User: The target is the anaerobic ribonucleoside-triphosphate reductase-activating protein.

Target sequence: MKYGQIRKYDVANGPGIRTTFFISGCDRNCKNCFNRDYMDFNYGKTWNDESLKEVLSYLKLKEVEGLTILGGEPFESPEGLYDALVQIREETDKSIRIYSGFKFEVLNNFRLSRKILELIDVLVDGEFVEDLKDLKLKFRGSSNQRIIDVKKSLKYNNVILLDGYN

Starting nanobody: QWQLVESGGGLVQAGGSLRLSCTASGFDFSIYDMGWYRQTAGNEREWVAFILDDGTTLYADSVKGRFTISRDNAKNTVYLQMNSLKPEDTAVYYCAAFTRAFGGFGGSDEYWGQGTPVTVSS

Folding the sequences together gives this model.
């Protein structure tokens, strides 16, 4: 698993101040992808124990509300993502938010993707659609995307939107 | 091409005030979250204050009540009003601009200025 960046203090990709992990690799043919480097699964640095220590050190900071994972498509590196999240969850209960072009209903039907969902709090699902772009949307790029309460959605086996964000 | 230019740094006595400015060009300022960071020699650059595109502000505990971040979208400028300055506030101050990764795809933009030095003497 590779990543382009770990941003210690991110205010742009989730509420409050969050650490953000920009995972590399996407087979989704995004028409208007702003950084094509993230389509390459070999782009950036290799995730390893040093990367994990760095992320965990940031998550210990009082001002850091949680972890955001985005970049390419996180669910197209599911083994590496799952292993990282298991280790992170051993050390913190802070909020974990993932952005995905796949819908919750699709991810919930695959064993490994569902195991990943069980470790997170918020999923922002749906492809970015240029014709539905709205710069006033908070923490999503286009109006087709949903901000999902993952724990409730798994509990009720149905998509439950996160209150106050859609 | 994008640009962030800081100004307003200098030498000031403890208890004094400075106003830092950062003027942006080459991108749509109104949709960027803006921030001020500072760095002392031998240390990592640490955040001081953020102002989001909707005007929401966040402050580091060390500057709360003394510093005020503001923005003027008509002038593409973010400000840091620094009051009751202490010698511990001595650093190089950097302006930063961030957008979201649109829809969660690709990296998000992260722009940095060259920095403006602030020295607070006792």
């Amino acid at each position: 698993m590779k990543y382009g960046q770990i941003r210690k203090y991110d205010v742009a990709n989730g509420p409050g101040i969050r650490t953000t992990f920009f995972i590399s690799g996407c087979d989704r043919n995004c028409k208007n992808c702003f950084n094509r480097d993230y389509m390459d699964f070999n782009y950036g640095k290799t995730w390893n124990d040093e990367s994990l220590k760095e992320v965990l050190s940031y998550l210990k900071l009082k001002e850091v509300e949680g972890l955001t994972i985005l970049g390419g498509e996180p669910f197209e590196s599911p083994e590496g993502l799952y292993d990282a999240l298991v280790q992170i969850r051993e050390e913190t209960d802070k909020s974990i938010r993932i952005y995905s072009g796949f819908k919750f209903e699709v991810l919930n039907n695959f064993r490994l993707s569902r195991k990943i969902l069980e470790l997170i709090d918020v999923l922002v699902d749906g492809e970015f659609v240029e014709d539905l772009k709205d710069l006033k949307l908070k923490f999503r790029g286009s109006s087709n995307q949903r901000i999902i309460d993952v724990k409730k959605s798994l509990k009720y086996n149905n998509v439950i939107l996160l209150d106050g964000y859609n | 091409q994008w640009q962030l230019v800081e100004s307003g740094g200098g030498l000031v006595q403890a208890g004094g005030s400075l106003r830092l400015s950062c003027t942006a060009s080459g991108f749509d300022f109104s949709i960027y979250d803006m921030g001020w960071y500072r760095q002392t020699a031998g240390n990592e650059r640490e955040w001081v204050a953020f102002i989001l595109d909707d005007g929401t502000t966040l402050y580091a505990d060390s500057v709360k009540g003394r510093f005020t971040i503001s923005r003027d979208n008509a002038k593409n400028t973010v400000y840091l009003q620094m009051n009751s300055l202490k010698p511990e506030d001595t650093a190089v101050y950097y302006c930063a601009a961030f957008t979201r990764a649109f829809g969660g795809f690709g990296g998000s933009d992260e722009y940095w200025g060259q920095g403006t030095p602030v020295t607070v003497s006792s």

Advisor: All structures and binding changes here are predicted, not measured.

User: Numbering sequentially along each chain, what do the binder edits I31N and A101Q do?

Advisor: This mutant is predicted to bind much more weakly. In the parent sequence, CDR1's Ile31 rests on target Leu135, while CDR3's Ala101 touches target Leu70 and hydrogen-bonds through its backbone to Asn13. Asparagine may give up a hydrophobic contact, or glutamine may be too long, but the mutant has no reliable pose to settle this. Neither edit is kept.

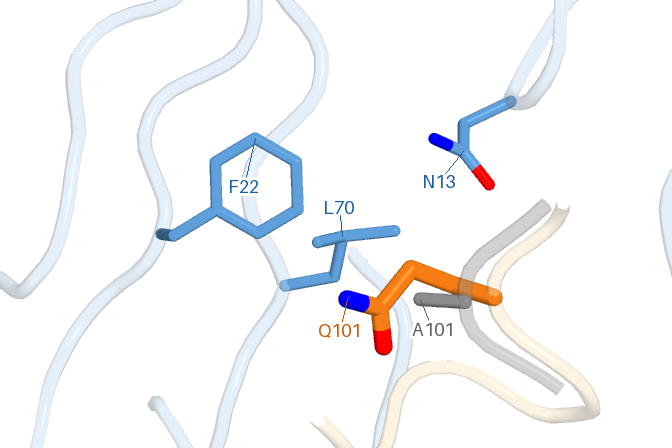
A101Q near target Asn13, Phe22 and Leu70, with the old side chain gray, the new one orange and target residues blue. These views use one predicted model apiece and draw its polar contacts as dashes; the discussion ignores those that don't recur across predictions.

User: What about G106T in CDR3?

Advisor: Predicted binding is much weaker, so glycine stays. Binder Gly106 forms a backbone-to-backbone hydrogen bond with target Gly71. The mutant cannot be placed with confidence, but such a close approach plausibly leaves no room for a branched side chain.

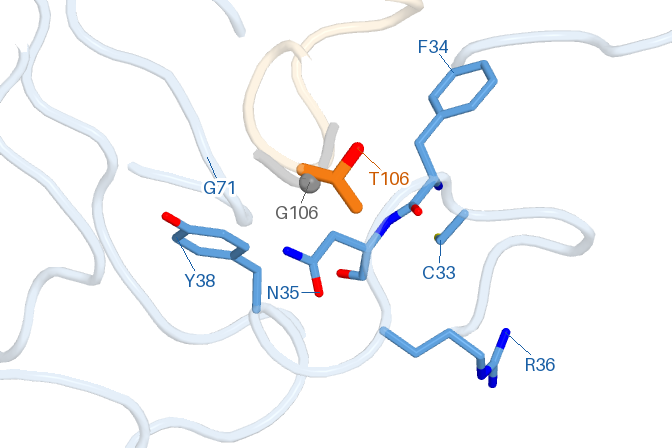
G106T near target Phe34, Asn35, Tyr38 and Gly71.

User: And L52G with S108T?

Advisor: The pair is predicted to bind far more weakly and is dropped. CDR2's Leu52 normally covers target Val11, and CDR3's Ser108 hydrogen-bonds to target Arg7 and lies against Phe22. Glycine removes a hydrophobic side chain and threonine adds a methyl group. Either could be responsible, and the mutant's pose is uncertain.

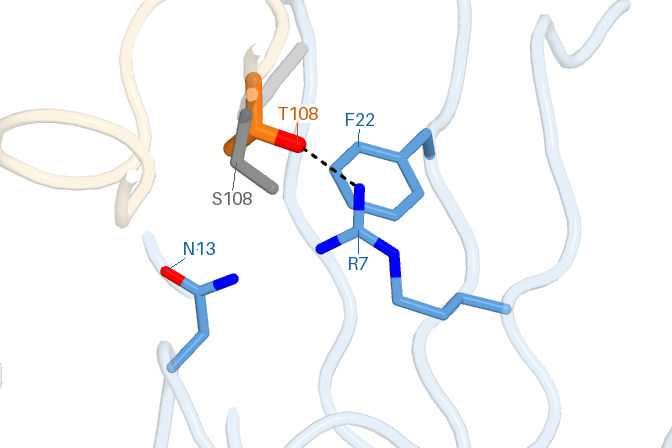
S108T beside target Arg7, Asn13 and Phe22.

User: How does D33P in CDR1 fare?

Advisor: It is predicted to bind more tightly and becomes the parent sequence. Aspartate touches target Val11, whereas proline reaches both Val11 and Ala12. A compact nonpolar ring probably suits this patch better than a charge does. The gain comes even though framework Glu44 and Glu46 lose their salt bridges to target Lys8, and Glu46 its hydrogen bond to target Tyr9.

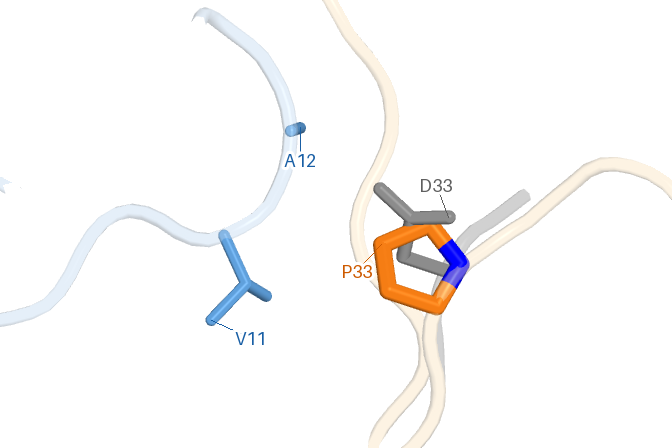
D33P beside target Val11 and Ala12.

User: What happens with F50M and T99E?

Advisor: The mutant is predicted to bind more weakly, so neither carries forward. CDR2's Phe50 spans target Tyr9, Val11 and Ile17, while methionine retains only Val11. CDR3 position 99 just grazes target Arg7 and Ala12 with either residue. Binder Asp53 also loses its salt bridge to target Lys138. The missing ring is a plausible cause, though the edits are not separated.

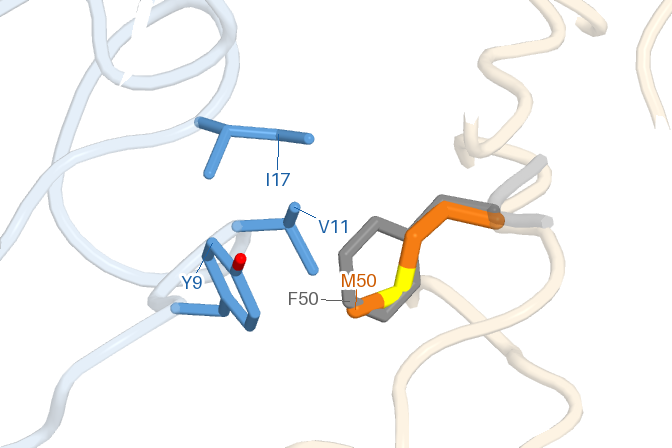
F50M with target Tyr9, Val11 and Ile17.

User: What about F102N and S108H, both in CDR3?

Advisor: Weaker binding is predicted, and the parent sequence stands. Binder Phe102 contacts target Phe34 and Leu135, but asparagine reaches only Phe34. Histidine at 108 still hydrogen-bonds to target Arg7, yet loses serine's backbone bond to it and trades Phe22 for Ala12. Framework Trp47 also comes away from target Ile17 and Glu63, so the cost may be spread across several sites.

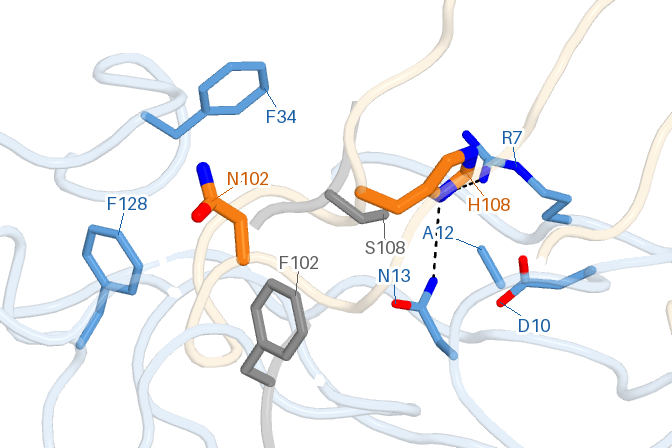
S108H and F102N near target Arg7, Ala12 and Phe34, with the old binder laid onto the new pose.

User: And E110Y, further along CDR3?

Advisor: This mutant is predicted to bind more weakly and is set aside. Glutamate forms a salt bridge with target Arg7, which tyrosine only brushes. The pose shifts, making some contacts and breaking others, but the lost charge pairing is the likeliest explanation.

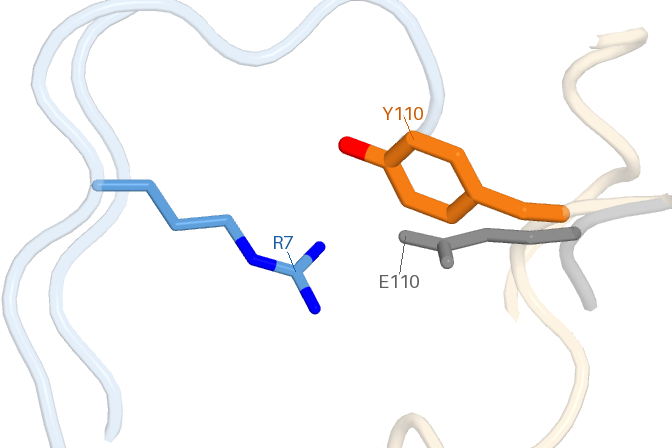
E110Y beside target Arg7, with the old binder laid onto the new pose.

User: What does P33L do in CDR1?

Advisor: With leucine, the nanobody is predicted to bind much more weakly, so proline remains. Both residues touch target Val11 and Ala12, so those contacts do not explain the drop. Elsewhere, binder Asp53 loses target Lys138 and binder Arg100 loses target Ala12. Given that aspartate also trails proline, compactness or backbone rigidity may matter more here than hydrophobicity alone.

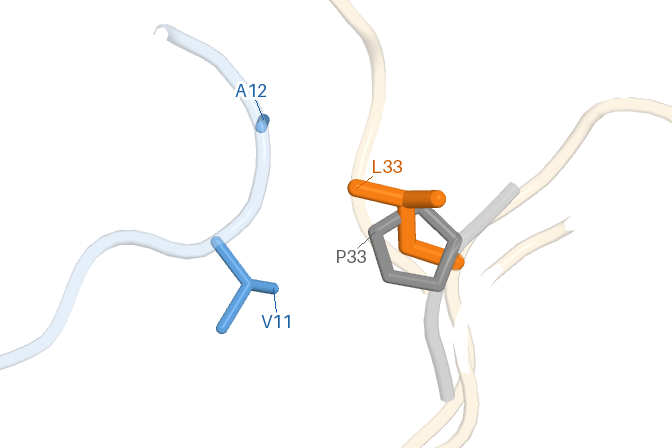
P33L beside target Val11 and Ala12.

User: How about L52I in CDR2 with G106N in CDR3?

Advisor: Far weaker binding is predicted, and both are discarded. No dependable pose shows what becomes of Leu52's contact with target Val11 or Gly106's bond to target Gly71. The G106T result casts suspicion on asparagine, although isoleucine may contribute.

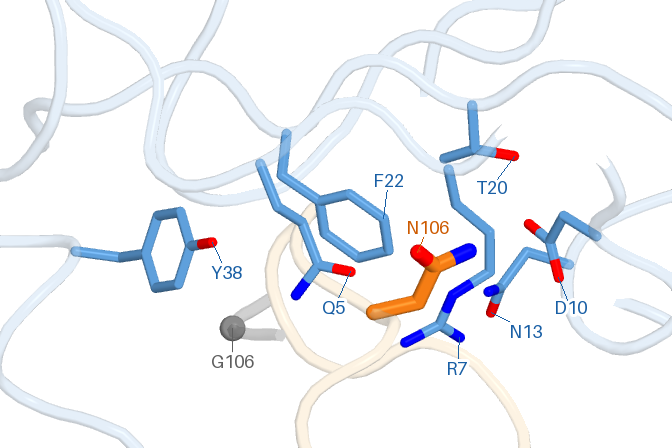
G106N near target Arg7, Asn13, Phe22 and Tyr38, with the mutant laid onto the earlier design's pose.

User: And F105Y in CDR3?

Advisor: Predicted binding is about the same, so phenylalanine stays. In the parent sequence it lies against target Cys26, Cys33 and Gly72. Tyrosine instead meets target Cys30, Glu127 and Phe128 and hydrogen-bonds to the backbone of Gly101. The ring seems to have alternative placements of similar value.

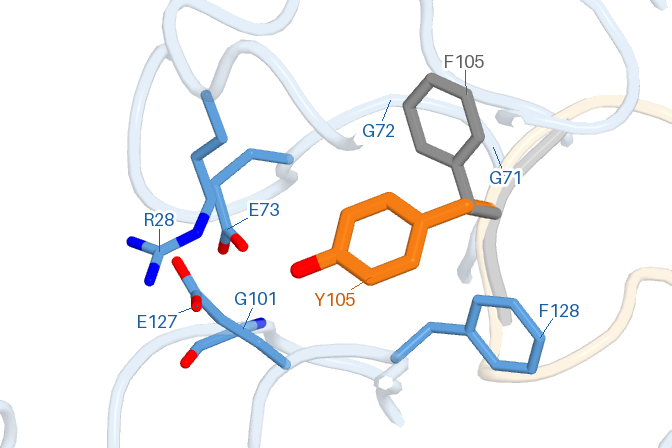
F105Y among target Gly72, Gly101, Glu127 and Phe128.

User: What comes of R100D with S108L in the same loop?

Advisor: Together they are predicted to bind much more weakly and are not kept. Aspartate preserves Arg100's contact with target Ala12 but loses its hydrogen bond to the Leu135 backbone. Leucine touches target Arg7 and Phe22 without serine's hydrogen bonds to Arg7. Binder Gly104 also loses its bond to target Gly71. Packing apparently cannot replace these polar links, though each edit's share is unknown.

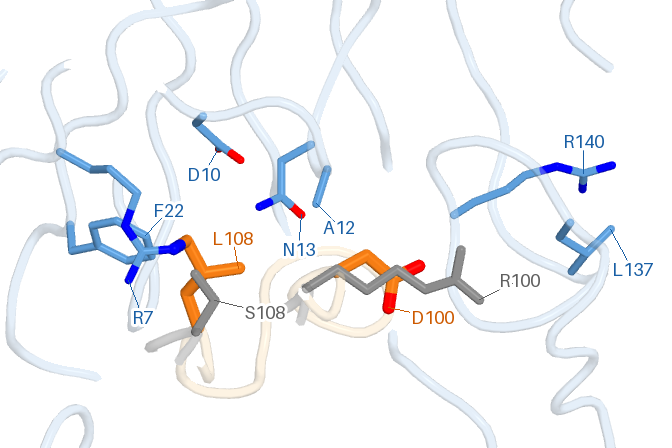
S108L and R100D with target Arg7, Ala12, Phe22 and Leu137.

User: What about G104D, also in CDR3?

Advisor: It is predicted to bind about as tightly as the parent sequence, which is retained. Glycine's backbone bond to target Gly71 disappears, and aspartate only skims target Phe34 and Leu135. The pose shifts, moving binder Phe102 off those two residues and onto target Asn13 and Tyr99, which may compensate.

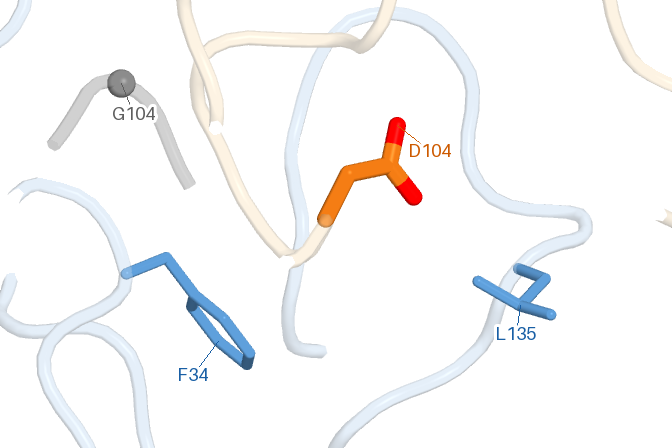
G104D near target Phe34 and Leu135, with the old binder laid onto the new pose.

User: How do the CDR3 edits F102W and G107P fare?

Advisor: The mutant is predicted to bind more tightly, and both edits enter the parent sequence. Tryptophan keeps phenylalanine's contacts with target Phe34 and Leu135 and adds Phe128 and Lys133. Proline settles against target Asn35 and Tyr38, which glycine hardly reaches, and binder Ser108 gains a hydrogen bond to target Asn13. A broader ring, a stiffer loop or both could account for the gain.

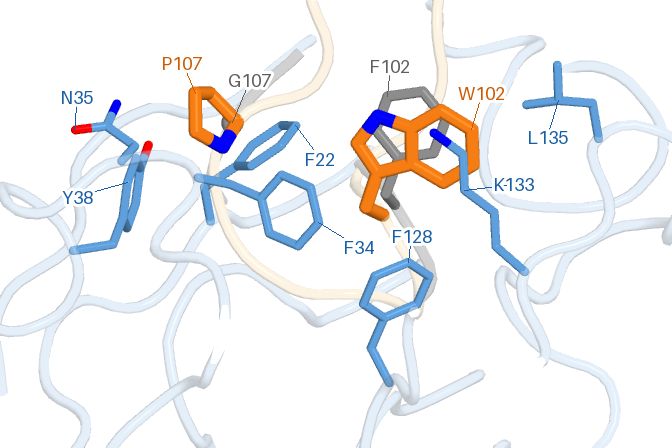
F102W and G107P with target Phe34, Asn35, Tyr38, Phe128, Lys133 and Leu135.

User: And L58Y in CDR2 with A101S in CDR3?

Advisor: Tighter binding is predicted, so both carry forward. Tyrosine sits on target Ile17 as leucine does, and serine keeps alanine's backbone bond to target Asn13 and its contact with Leu70. Binder Trp102 loses target Phe34. These contacts do not explain the improvement or show which edit supplies it.

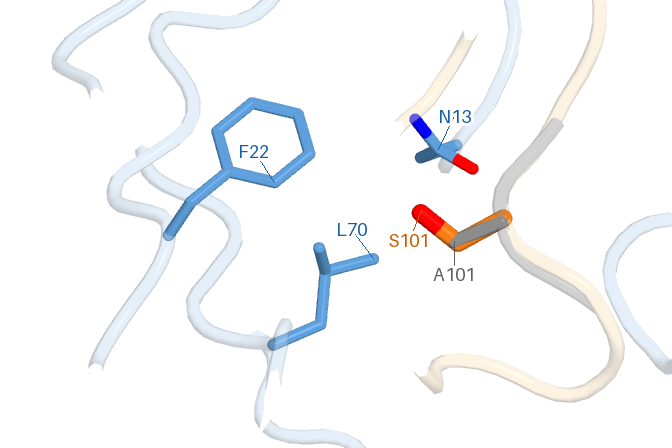
A101S beside target Asn13, Phe22 and Leu70.

User: What does L52K do in CDR2?

Advisor: Predicted binding is essentially unchanged, and leucine stays. Lysine keeps the contact with target Val11, adds Gly16, and hydrogen-bonds to the backbones of Val11, Gly14 and Gly16. The cost of removing water from a flexible, charged side chain may cancel those gains.

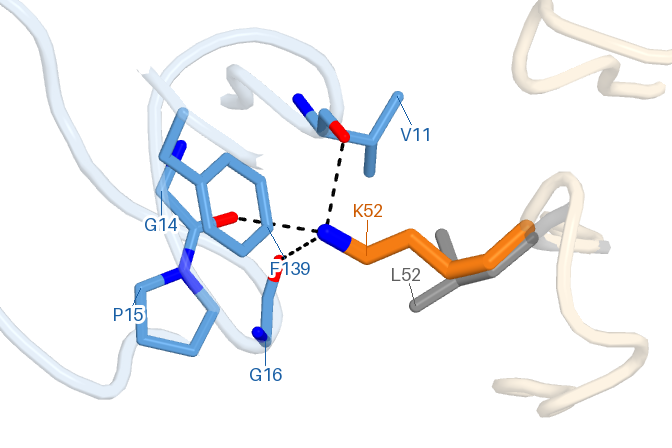
L52K with target Val11, Gly14, Pro15, Gly16 and Phe139.

User: What if D28T accompanies L52K?

Advisor: Again the mutant is predicted to bind about as tightly, and neither edit is adopted. CDR1 position 28 makes no lasting target contact as aspartate or threonine, and lysine forms the same backbone bonds as it does alone.

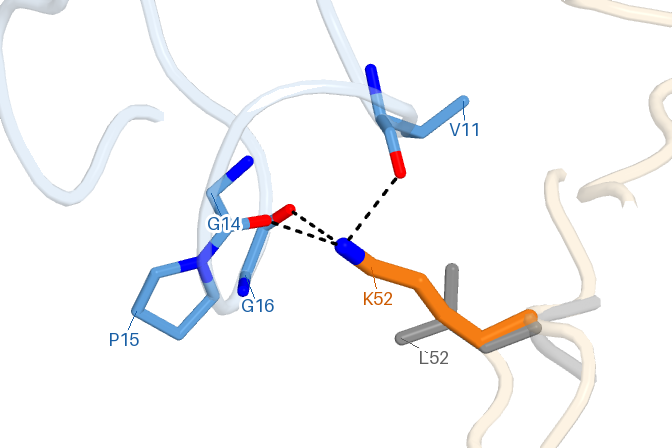
L52K beside target Val11, Gly14, Pro15 and Gly16.

User: And D53M in CDR2 with G106R in CDR3?

Advisor: This pair is predicted to bind far more weakly and is dropped. Methionine loses Asp53's salt bridge to target Lys138 and finds no steady partner. Arginine gives up Gly106's bond to target Gly71 for glancing contact with Phe34 and Asn35, and binder Gly103 loses its bond to target Gln145. This fits a need for glycine at 106, though the salt bridge may matter too.

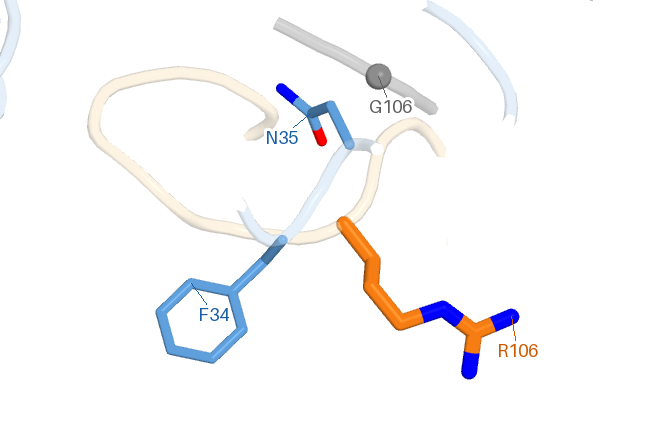
G106R near target Phe34 and Asn35, with the old binder laid onto the new pose.

User: Which design comes out best?

Advisor: The one carrying D33P, L58Y, A101S, F102W and G107P is predicted to bind much more tightly than the start, with a confidently modelled interface.

Its sequence: QWQLVESGGGLVQAGGSLRLSCTASGFDFSIYPMGWYRQTAGNEREWVAFILDDGTTYYADSVKGRFTISRDNAKNTVYLQMNSLKPEDTAVYYCAAFTRSWGGFGPSDEYWGQGTPVTVSS

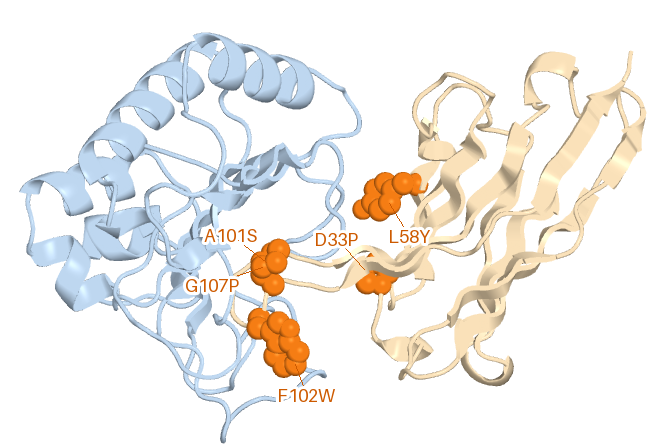
The whole final complex, with the target pale blue, the binder pale orange and side chains that differ from the start as orange spheres.

User: What does this target want from a binder?

Advisor: The predictions favor a CDR3 whose backbone bonds directly to target Asn13, Gly71 and Gln145. Binder Gly106 is the clearest requirement, whereas 104 tolerates aspartate and 105 accepts phenylalanine or tyrosine. They also favor a small residue at 101, and Trp102 together with Pro107, facing target Phe128 and Tyr38 respectively. Target Arg7 is best matched by an acid at 110 and probably by serine at 108, though that serine is never changed alone.

Around target Tyr9, Val11 and Ile17, the predictions favor a largely nonpolar binder surface of Pro33, Trp47, Phe50 and Tyr58, with leucine or lysine at 52. Binder Asp53, paired with target Lys138, and binder Arg100, bonded to the target backbone at Leu135 and Leu137, look worth keeping, on evidence from paired edits only.

They argue against a side chain at 106, leucine at 33, tyrosine in place of the acid at 110 and, less certainly, extra bulk at 108 or loss of the rings at 50 and 102. Added hydrogen bonds alone, as at 52 and 105, do not ensure tighter predicted binding.